Residue replacements in a nanobody modelled against a DUF5675 protein

The target was a DUF5675 domain-containing protein from Alteromonas.

Target sequence: MKLWLNRLSTDNQGTPGHLFLGPWTAHTLELPWRDNQPNISCIPAGEYPIRLVKTRKPIGGRSHLYLIENVPGRTSILFHAGTFAGNKDEGFKTSVLGCVLTGYRTGSYQNQRAIFDTRRAVGDMLAILGGKPSTLIITNGWEKTHD

Starting nanobody, numbered sequentially like the target: QVQLQESGGGLVMTGGSLRLSCAVSGRISDSLVMAWFRQAPGKEREFVSGMTWKTGTSYSADSVKDRFTISRDKTKNTVYLQMNSLKPEDTAVYYCAANYPDSYTEGGGYSSYNYWGQGTQVTVSS

Computed backbone of the complex, before any changes:
Amino acid sequence: MKLWLNRLSTDNQGTPGHLFLGPWTAHTLELPWRDNQPNISCIPAGEYPIRLVKTRKPIGGRSHLYLIENVPGRTSILFHAGTFAGNKDEGFKTSVLGCVLTGYRTGSYQNQRAIFDTRRAVGDMLAILGGKPSTLIITNGWEKTHD
Amino acid sequence: QVQLQESGGGLVMTGGSLRLSCAVSGRISDSLVMAWFRQAPGKEREFVSGMTWKTGTSYSADSVKDRFTISRDKTKNTVYLQMNSLKPEDTAVYYCAANYPDSYTEGGGYSSYNYWGQGTQVTVSS
């Protein structure tokens, strides 16, 4: 199976995107693109193997989550539930240090871009993938529409 | 645990090249992640380039991506930073760093670099 994450834009309130897995779709939210800096940036666009792993502690109510592998200079990049992915250096909130938040709705919460219904979306993604290894393709949509 | 030692720094003219080396010893596993950071005087340490030990998959920061290349030689347990077309703004102490990925994260995506070399000075003069 292949997942496609197409990122729409990037700014201090995060990097929103669309995630596609066959007919299933969801929204994503990641940290701003800040040059792959650890704990600050979303990960580079490209192609990555993904696999199911067990975490030491539950994240968003789950201990089994998909890990994005082969990320240069980064570790523990997961798909999981959460609300914010803002630039902390500019005073915005974040639930992640590089992971991909996945949810069915986007909007505003506490005056910041947020993603919602994330536990259900992550659960549905897990069910569709069935614990099997897969491939993730990440594209930066702003690089194609920059006029 | 691993130990890291950089070498290959020095003084070079603008437009020149250097190759930095990082000797890696101790417990090396395929899960190891490597990076180069740099710190100029009065500035915060910044990410320069990173790679996975297993596959050699790499990324270099935009400011250096067409000039600097990270690589490794598994037989020598050594990581390299090839630095070409050097500019005065590349002047800094360069650090080799390493971590192990784990299956645990509280905030997702935490990349803790727990092992650092001592640093090597690179000075680019006009």

All structures were predicted, and each effect came from comparing modelled interfaces rather than from measurement.

1. D102M and S103D were introduced together in CDR3, where D102 had hydrogen-bonded through its backbone to target S76, and S103 to the backbone of target K54. Predicted affinity rose, and this variant became the template. M102 made no consistent contact, while D103 formed a salt bridge with target R56. Charge pairing was a plausible cause, although neither replacement was tested alone.

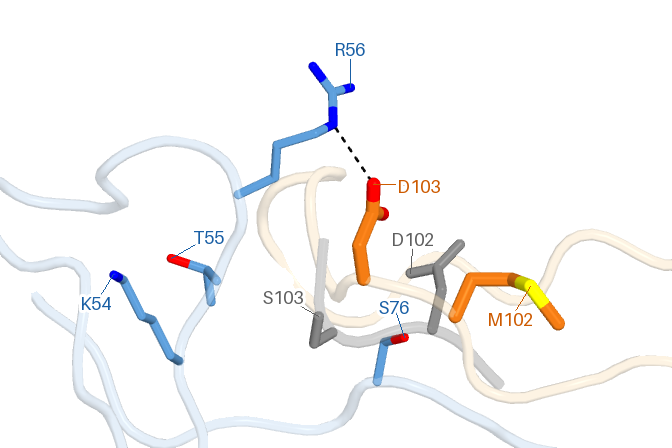
S103D and D102M near target K54, T55, R56 and S76, with old side chains gray, new ones orange and target residues blue. Only one of the repeated predictions is pictured each time, with dashes for its possible hydrogen bonds; the discussion ignores those that don't recur across predictions.

2. G107I replaced a CDR3 glycine that only grazed target I59 and L97. Predicted binding was much weaker, and the template was kept. No reliable binding arrangement emerged. A branched side chain may have lacked room, or the loop may have needed backbone angles that glycine adopts more easily.

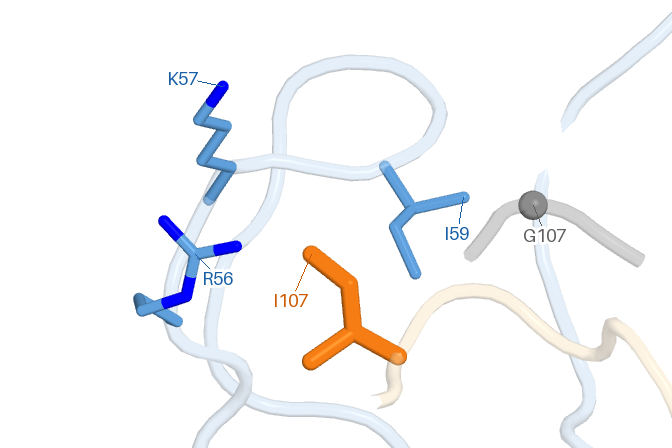
G107I overlaid on the template pose, with target R56, K57 and I59.

3. G50D altered a CDR2 glycine in marginal contact with target P72 and G73. The variant underperformed badly in silico and was discarded. Its placement on the target was uncertain, perhaps because a side chain had been added where there was little space.

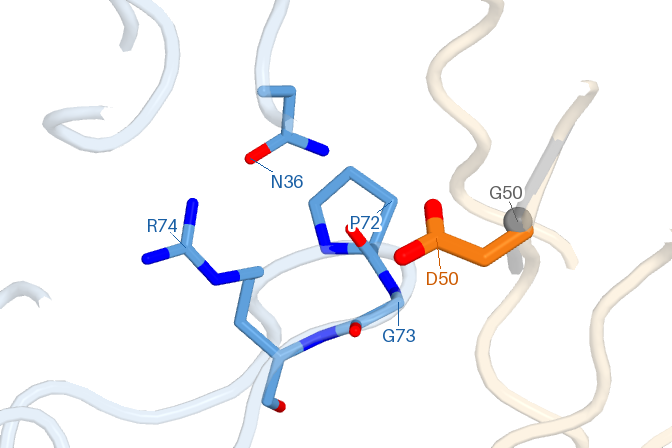
G50D overlaid on the template pose, with target N36, P72, G73 and R74.

4. Y104Q replaced the CDR3 tyrosine that lay against target V53, T55, L67 and S76. Predicted affinity fell steeply, so Y104 stayed. Q104 rested on target R56 instead, and binder M102 reached target S76. The D103 salt bridge disappeared, as did hydrogen bonds from binder N99 and G108 to target T75 and G98, respectively. A flexible amide probably could not cover this partly hydrophobic patch as the ring had.

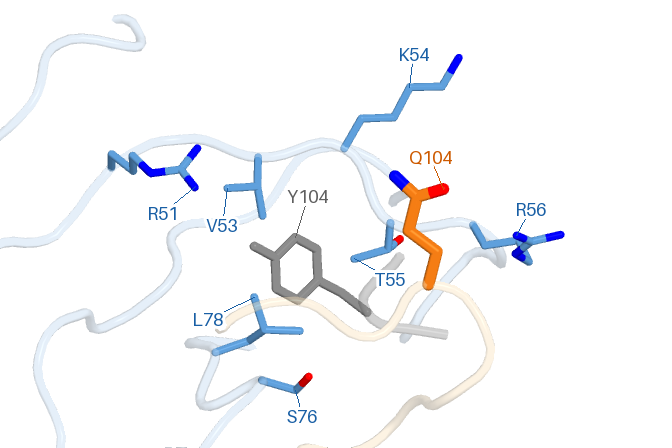
Y104Q among target R51, V53, K54, T55, R56, S76 and L78.

5. Y104T put a small, branched residue at the same site, in place of the ring that covered target V53 and L67. This variant was expected to be a far weaker binder and was dropped. T104 only brushed target S76 and L78. Binder M102 gained contact with target V53, but binder T52, T55 and T57 all lost hydrogen bonds to target N70. Threonine seemed too short to fill the site, with consequences reaching CDR2.

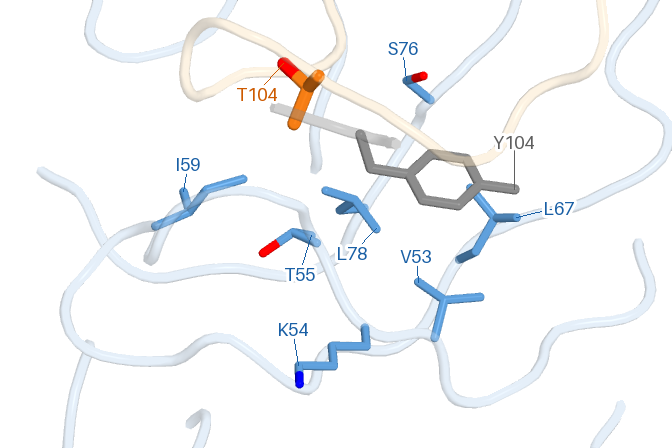
Y104T among target V53, K54, T55, I59, L67, S76 and L78.

6. G109H changed a CDR3 glycine whose backbone hydrogen-bonded to that of target S76. The replacement was predicted to impair binding severely and was not retained. The complex could not be modelled with confidence. Main-chain pairing requires a close approach, which an imidazole ring may have obstructed.

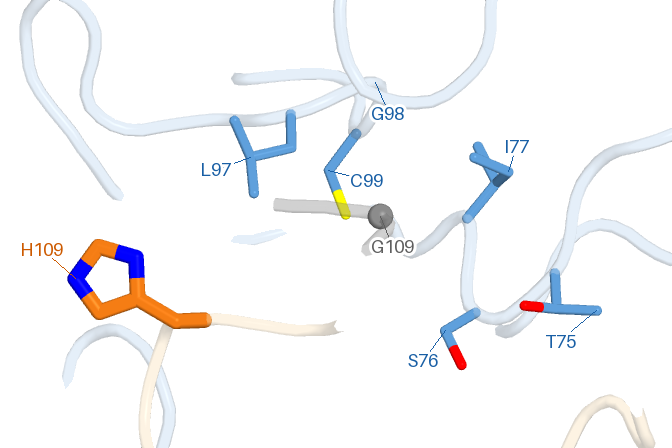
G109H overlaid on the template pose, with target T75, S76, I77, L97, G98 and C99.

7. T105Q lengthened a CDR3 side chain that rested on target R56. Predicted affinity was essentially unchanged, and the template stood. Q105 lay against target R56 and K57 and hydrogen-bonded to the backbone of both. These extra contacts brought no clear benefit, possibly because ordering and desolvating a flexible side chain offset them.

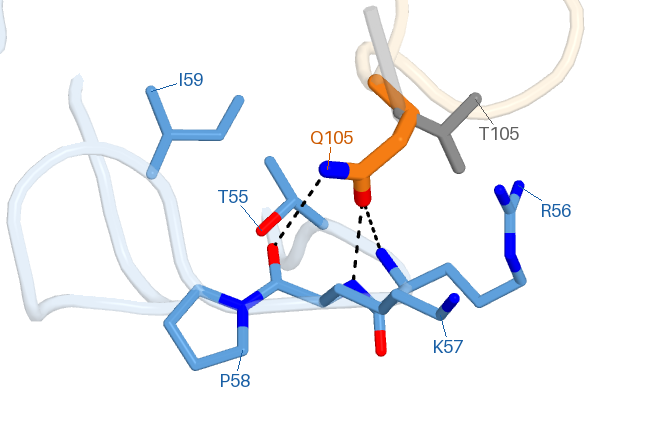
T105Q beside target T55, R56, K57, P58 and I59.

8. T57Q in CDR2 was combined with Y113H in CDR3. T57 had hydrogen-bonded to target N70 and touched P72, while Y113 lay on target P38 and hydrogen-bonded to the G73 backbone. The pair was predicted to bind far more weakly, and neither was kept. No dependable pose was obtained. Altered side-chain reach at either site could have been responsible.

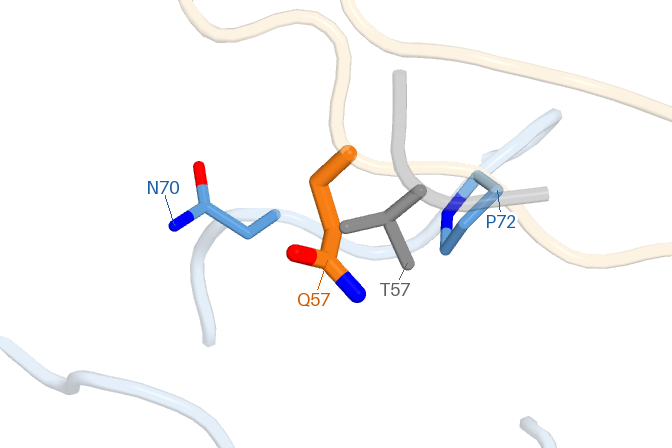
T57Q near target N70 and P72.

9. Y104D substituted a carboxylate for the CDR3 ring on target V53, T55, L67 and S76. Predicted affinity fell, and the tyrosine was retained. D104 made only slight contact with target S76. Binder S111 and Y113 gained packing on target R74 and G73, respectively, but the D103 salt bridge and hydrogen bonds from binder N99 and G108 were lost. Missing aromatic packing was again the likely cause; the contacts did not explain why aspartate cost less than glutamine or threonine.

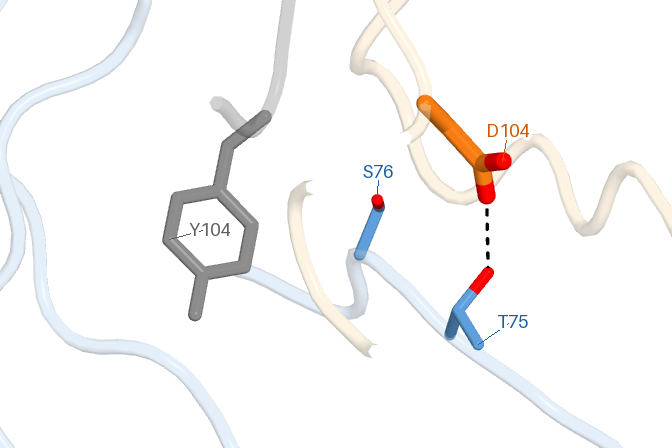
Y104D near target T75 and S76, with the template overlaid on the new pose.

10. T57N exchanged the CDR2 threonine that hydrogen-bonded to target N70 and lay against N70 and P72. The variant outperformed the template in silico and took its place. N57 gave up the contact with target P72, but still packed against N70 and hydrogen-bonded to its backbone. The short amide may have offered better geometry for that bond than a hydroxyl.

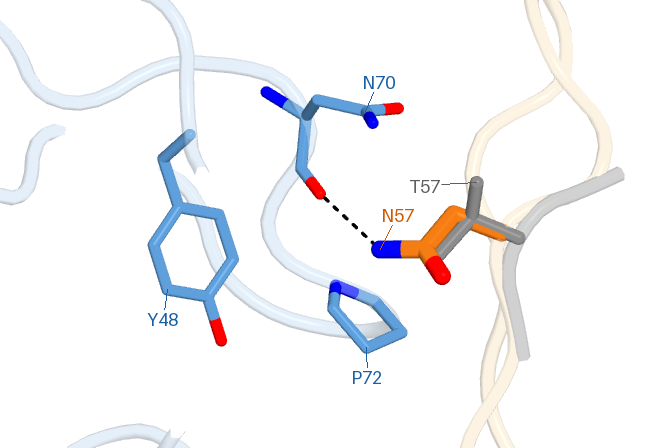
T57N beside target Y48, N70 and P72.

11. N57D converted that amide, bonded to the target N70 backbone, into a carboxylate of similar shape. Predicted binding weakened sharply, and N57 remained. D57 scarcely reached target N70 and P72, and binder T52 and T55 also lost their hydrogen bonds to N70. Charged aspartate cannot donate a side-chain hydrogen bond, which suggested that the site needed a donor.

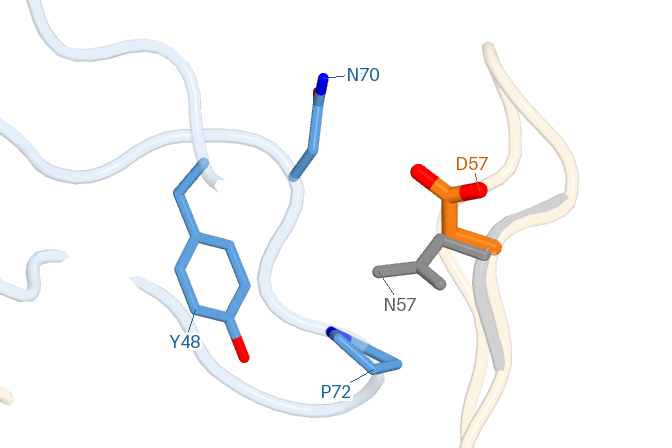
N57D beside target Y48, N70 and P72.

12. N57Y was paired with D103N. N57 in CDR2 had bonded to the target N70 backbone, and D103 in CDR3 had packed and formed a salt bridge with target R56. A much weaker binder was predicted, leaving the template unchanged. The variant had no well-defined position on the target. Added bulk at 57 and lost charge at 103 were both plausible causes and could not be separated.

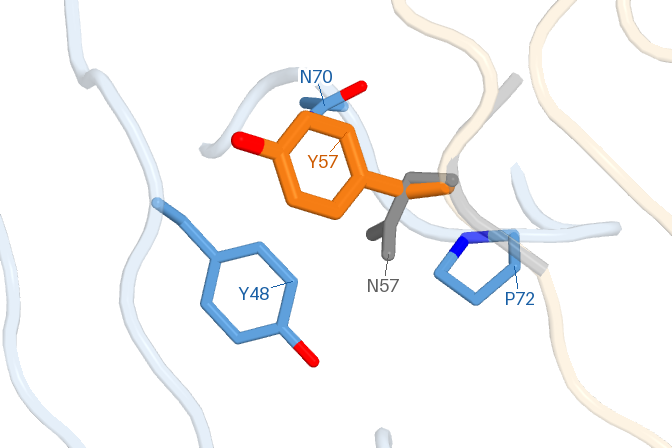
N57Y overlaid on the template pose, with target Y48, N70 and P72.

13. G50A added just a methyl group to the CDR2 glycine that skimmed target P72 and G73. Predicted affinity dropped heavily, so glycine was kept. As with aspartate, no trustworthy pose resulted. Together, the two variants implied a need for glycine's small size or backbone freedom, rather than a problem with charge alone.

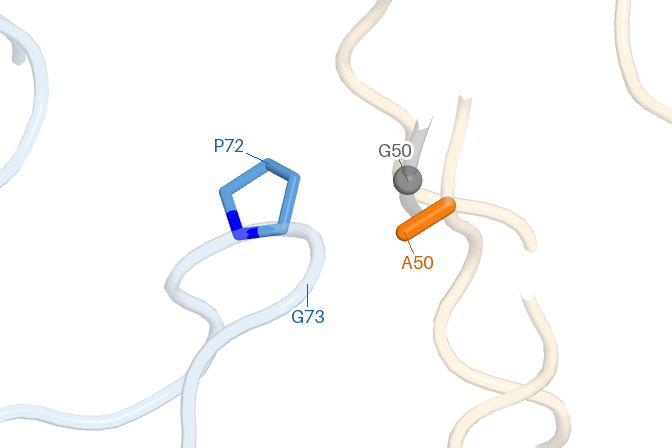
G50A near target P72 and G73.

14. N99D placed a negative charge on the CDR3 residue that touched and hydrogen-bonded to target T75. The replacement was predicted to improve binding and entered the template. D99 kept both interactions. Elsewhere, binder D103 and G107 gained main-chain hydrogen bonds with target R56 and L97, respectively, and binder Y104 gained packing on target T55. The carboxylate may have helped seat the whole loop, since its own contacts did not explain the gain.

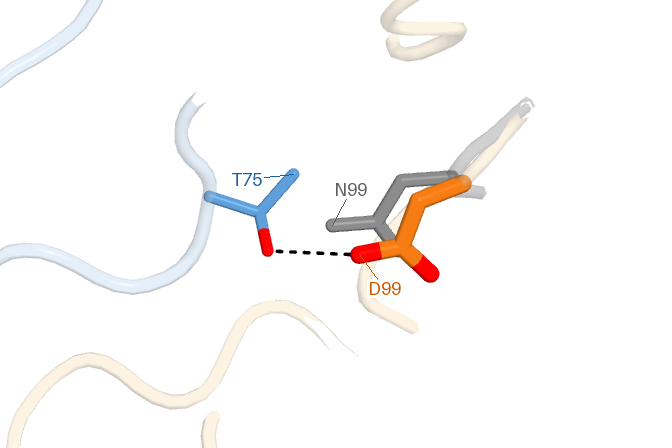
N99D beside target T75.

15. T55E replaced a threonine in the binder's CDR2 that lay against target N70 and hydrogen-bonded to it. The variant performed about as well as the template in silico and was not adopted. E55 kept the packing without the hydrogen bond, and the main-chain bond between binder G107 and target L97 was lost. Neither bond appeared essential.

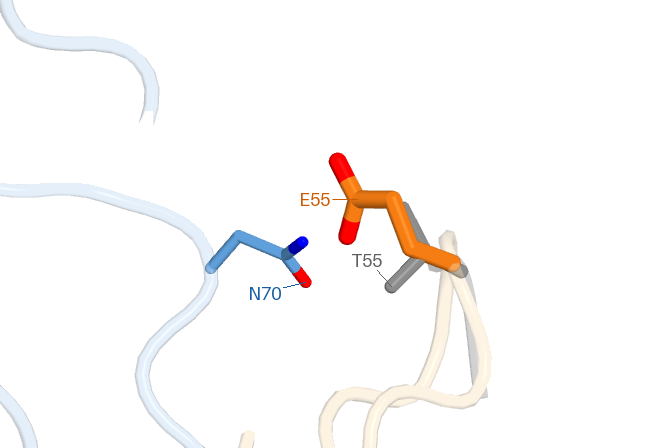
Binder T55E beside target N70.

16. Y104T and S111F were made together in CDR3. Y104 had covered target V53, T55, L67 and S76 and hydrogen-bonded to R51; S111 had hydrogen-bonded to target T75 and, through its backbone, to N39. Predicted binding was far weaker, and both were rejected. T104 lay on target R56, with which binder D103 lost its salt bridge, packing and backbone bond. F111 kept the bond to target N39 but merely packed on T75. Y104T alone had been very damaging in an earlier template, so the contribution of S111F remained unclear.

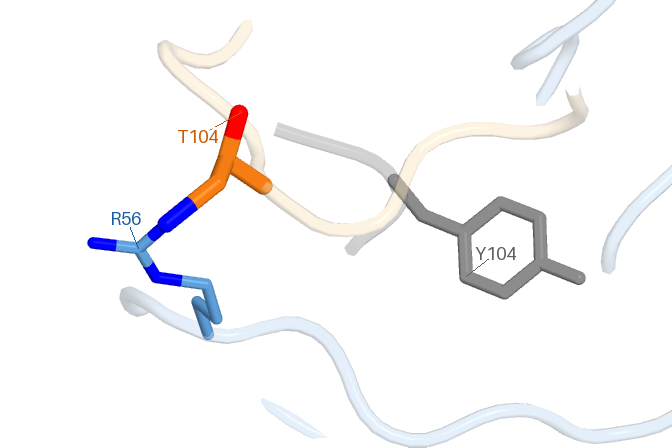
Y104T near target R56, with the template overlaid on the new pose.

17. T52S in CDR2 accompanied S111R in CDR3. T52 had packed on and hydrogen-bonded to target N70, and S111 had bonded to target N39 and T75. The combination underperformed by a wide margin in silico and was set aside. S52 retained only packing, and R111 hardly touched target N39. Binder T105 and E106 made new contacts, but binder T55 lost its bond to target N70, and binder N57 and Y104 lost packing on target N70 and S76, respectively. Disruption of either polar network could have caused the decline.

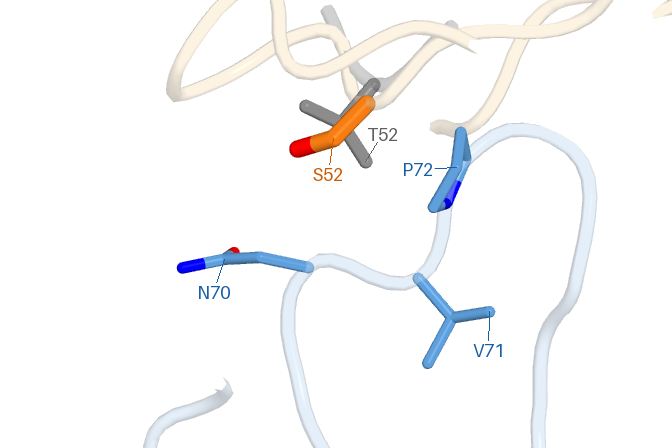
T52S beside target N70, V71 and P72.

The best design was the template from round 14, carrying T57N, N99D, D102M and S103D. Its interface was modelled confidently, and it was expected to be a much stronger binder than the starting nanobody.

Final sequence: QVQLQESGGGLVMTGGSLRLSCAVSGRISDSLVMAWFRQAPGKEREFVSGMTWKTGNSYSADSVKDRFTISRDKTKNTVYLQMNSLKPEDTAVYYCAADYPMDYTEGGGYSSYNYWGQGTQVTVSS

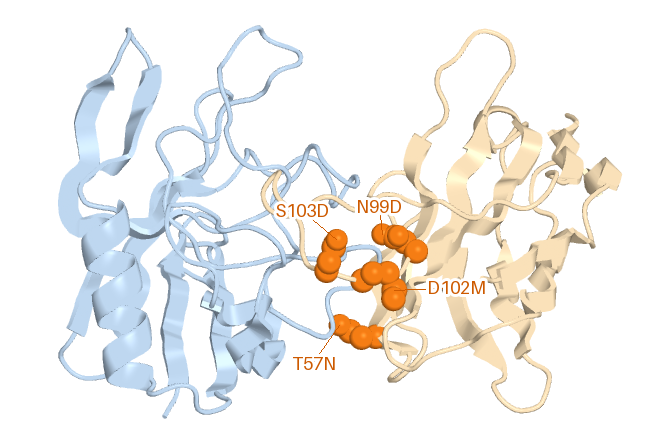
The final complex, with the target pale blue, the binder pale orange and side chains differing from the start as orange spheres.

The predictions favored a CDR3 with tyrosine at 104 covering target V53 and L67, aspartate at 99 against target T75, and glycines at 107 and 109 in a stretch pairing with the target backbone at S76 and L97 to C99. Aspartate at binder 103 facing target R56 and serine at binder 111 facing target T75 also appeared suitable, though neither was varied alone. In CDR2, they favored glycine at 50 and a compact, neutral hydrogen-bond donor at 57, with asparagine the best tried, joining binder T52 around target N70. Binder V33, F37, F47 and Y59 supplied further packing but were never varied, while binder positions 55 and 105 tolerated the longer polar residues tried. The changes to avoid, by these predictions, were adding side chains at the three tested glycines, removing the ring at 104 and placing a carboxylate at 57.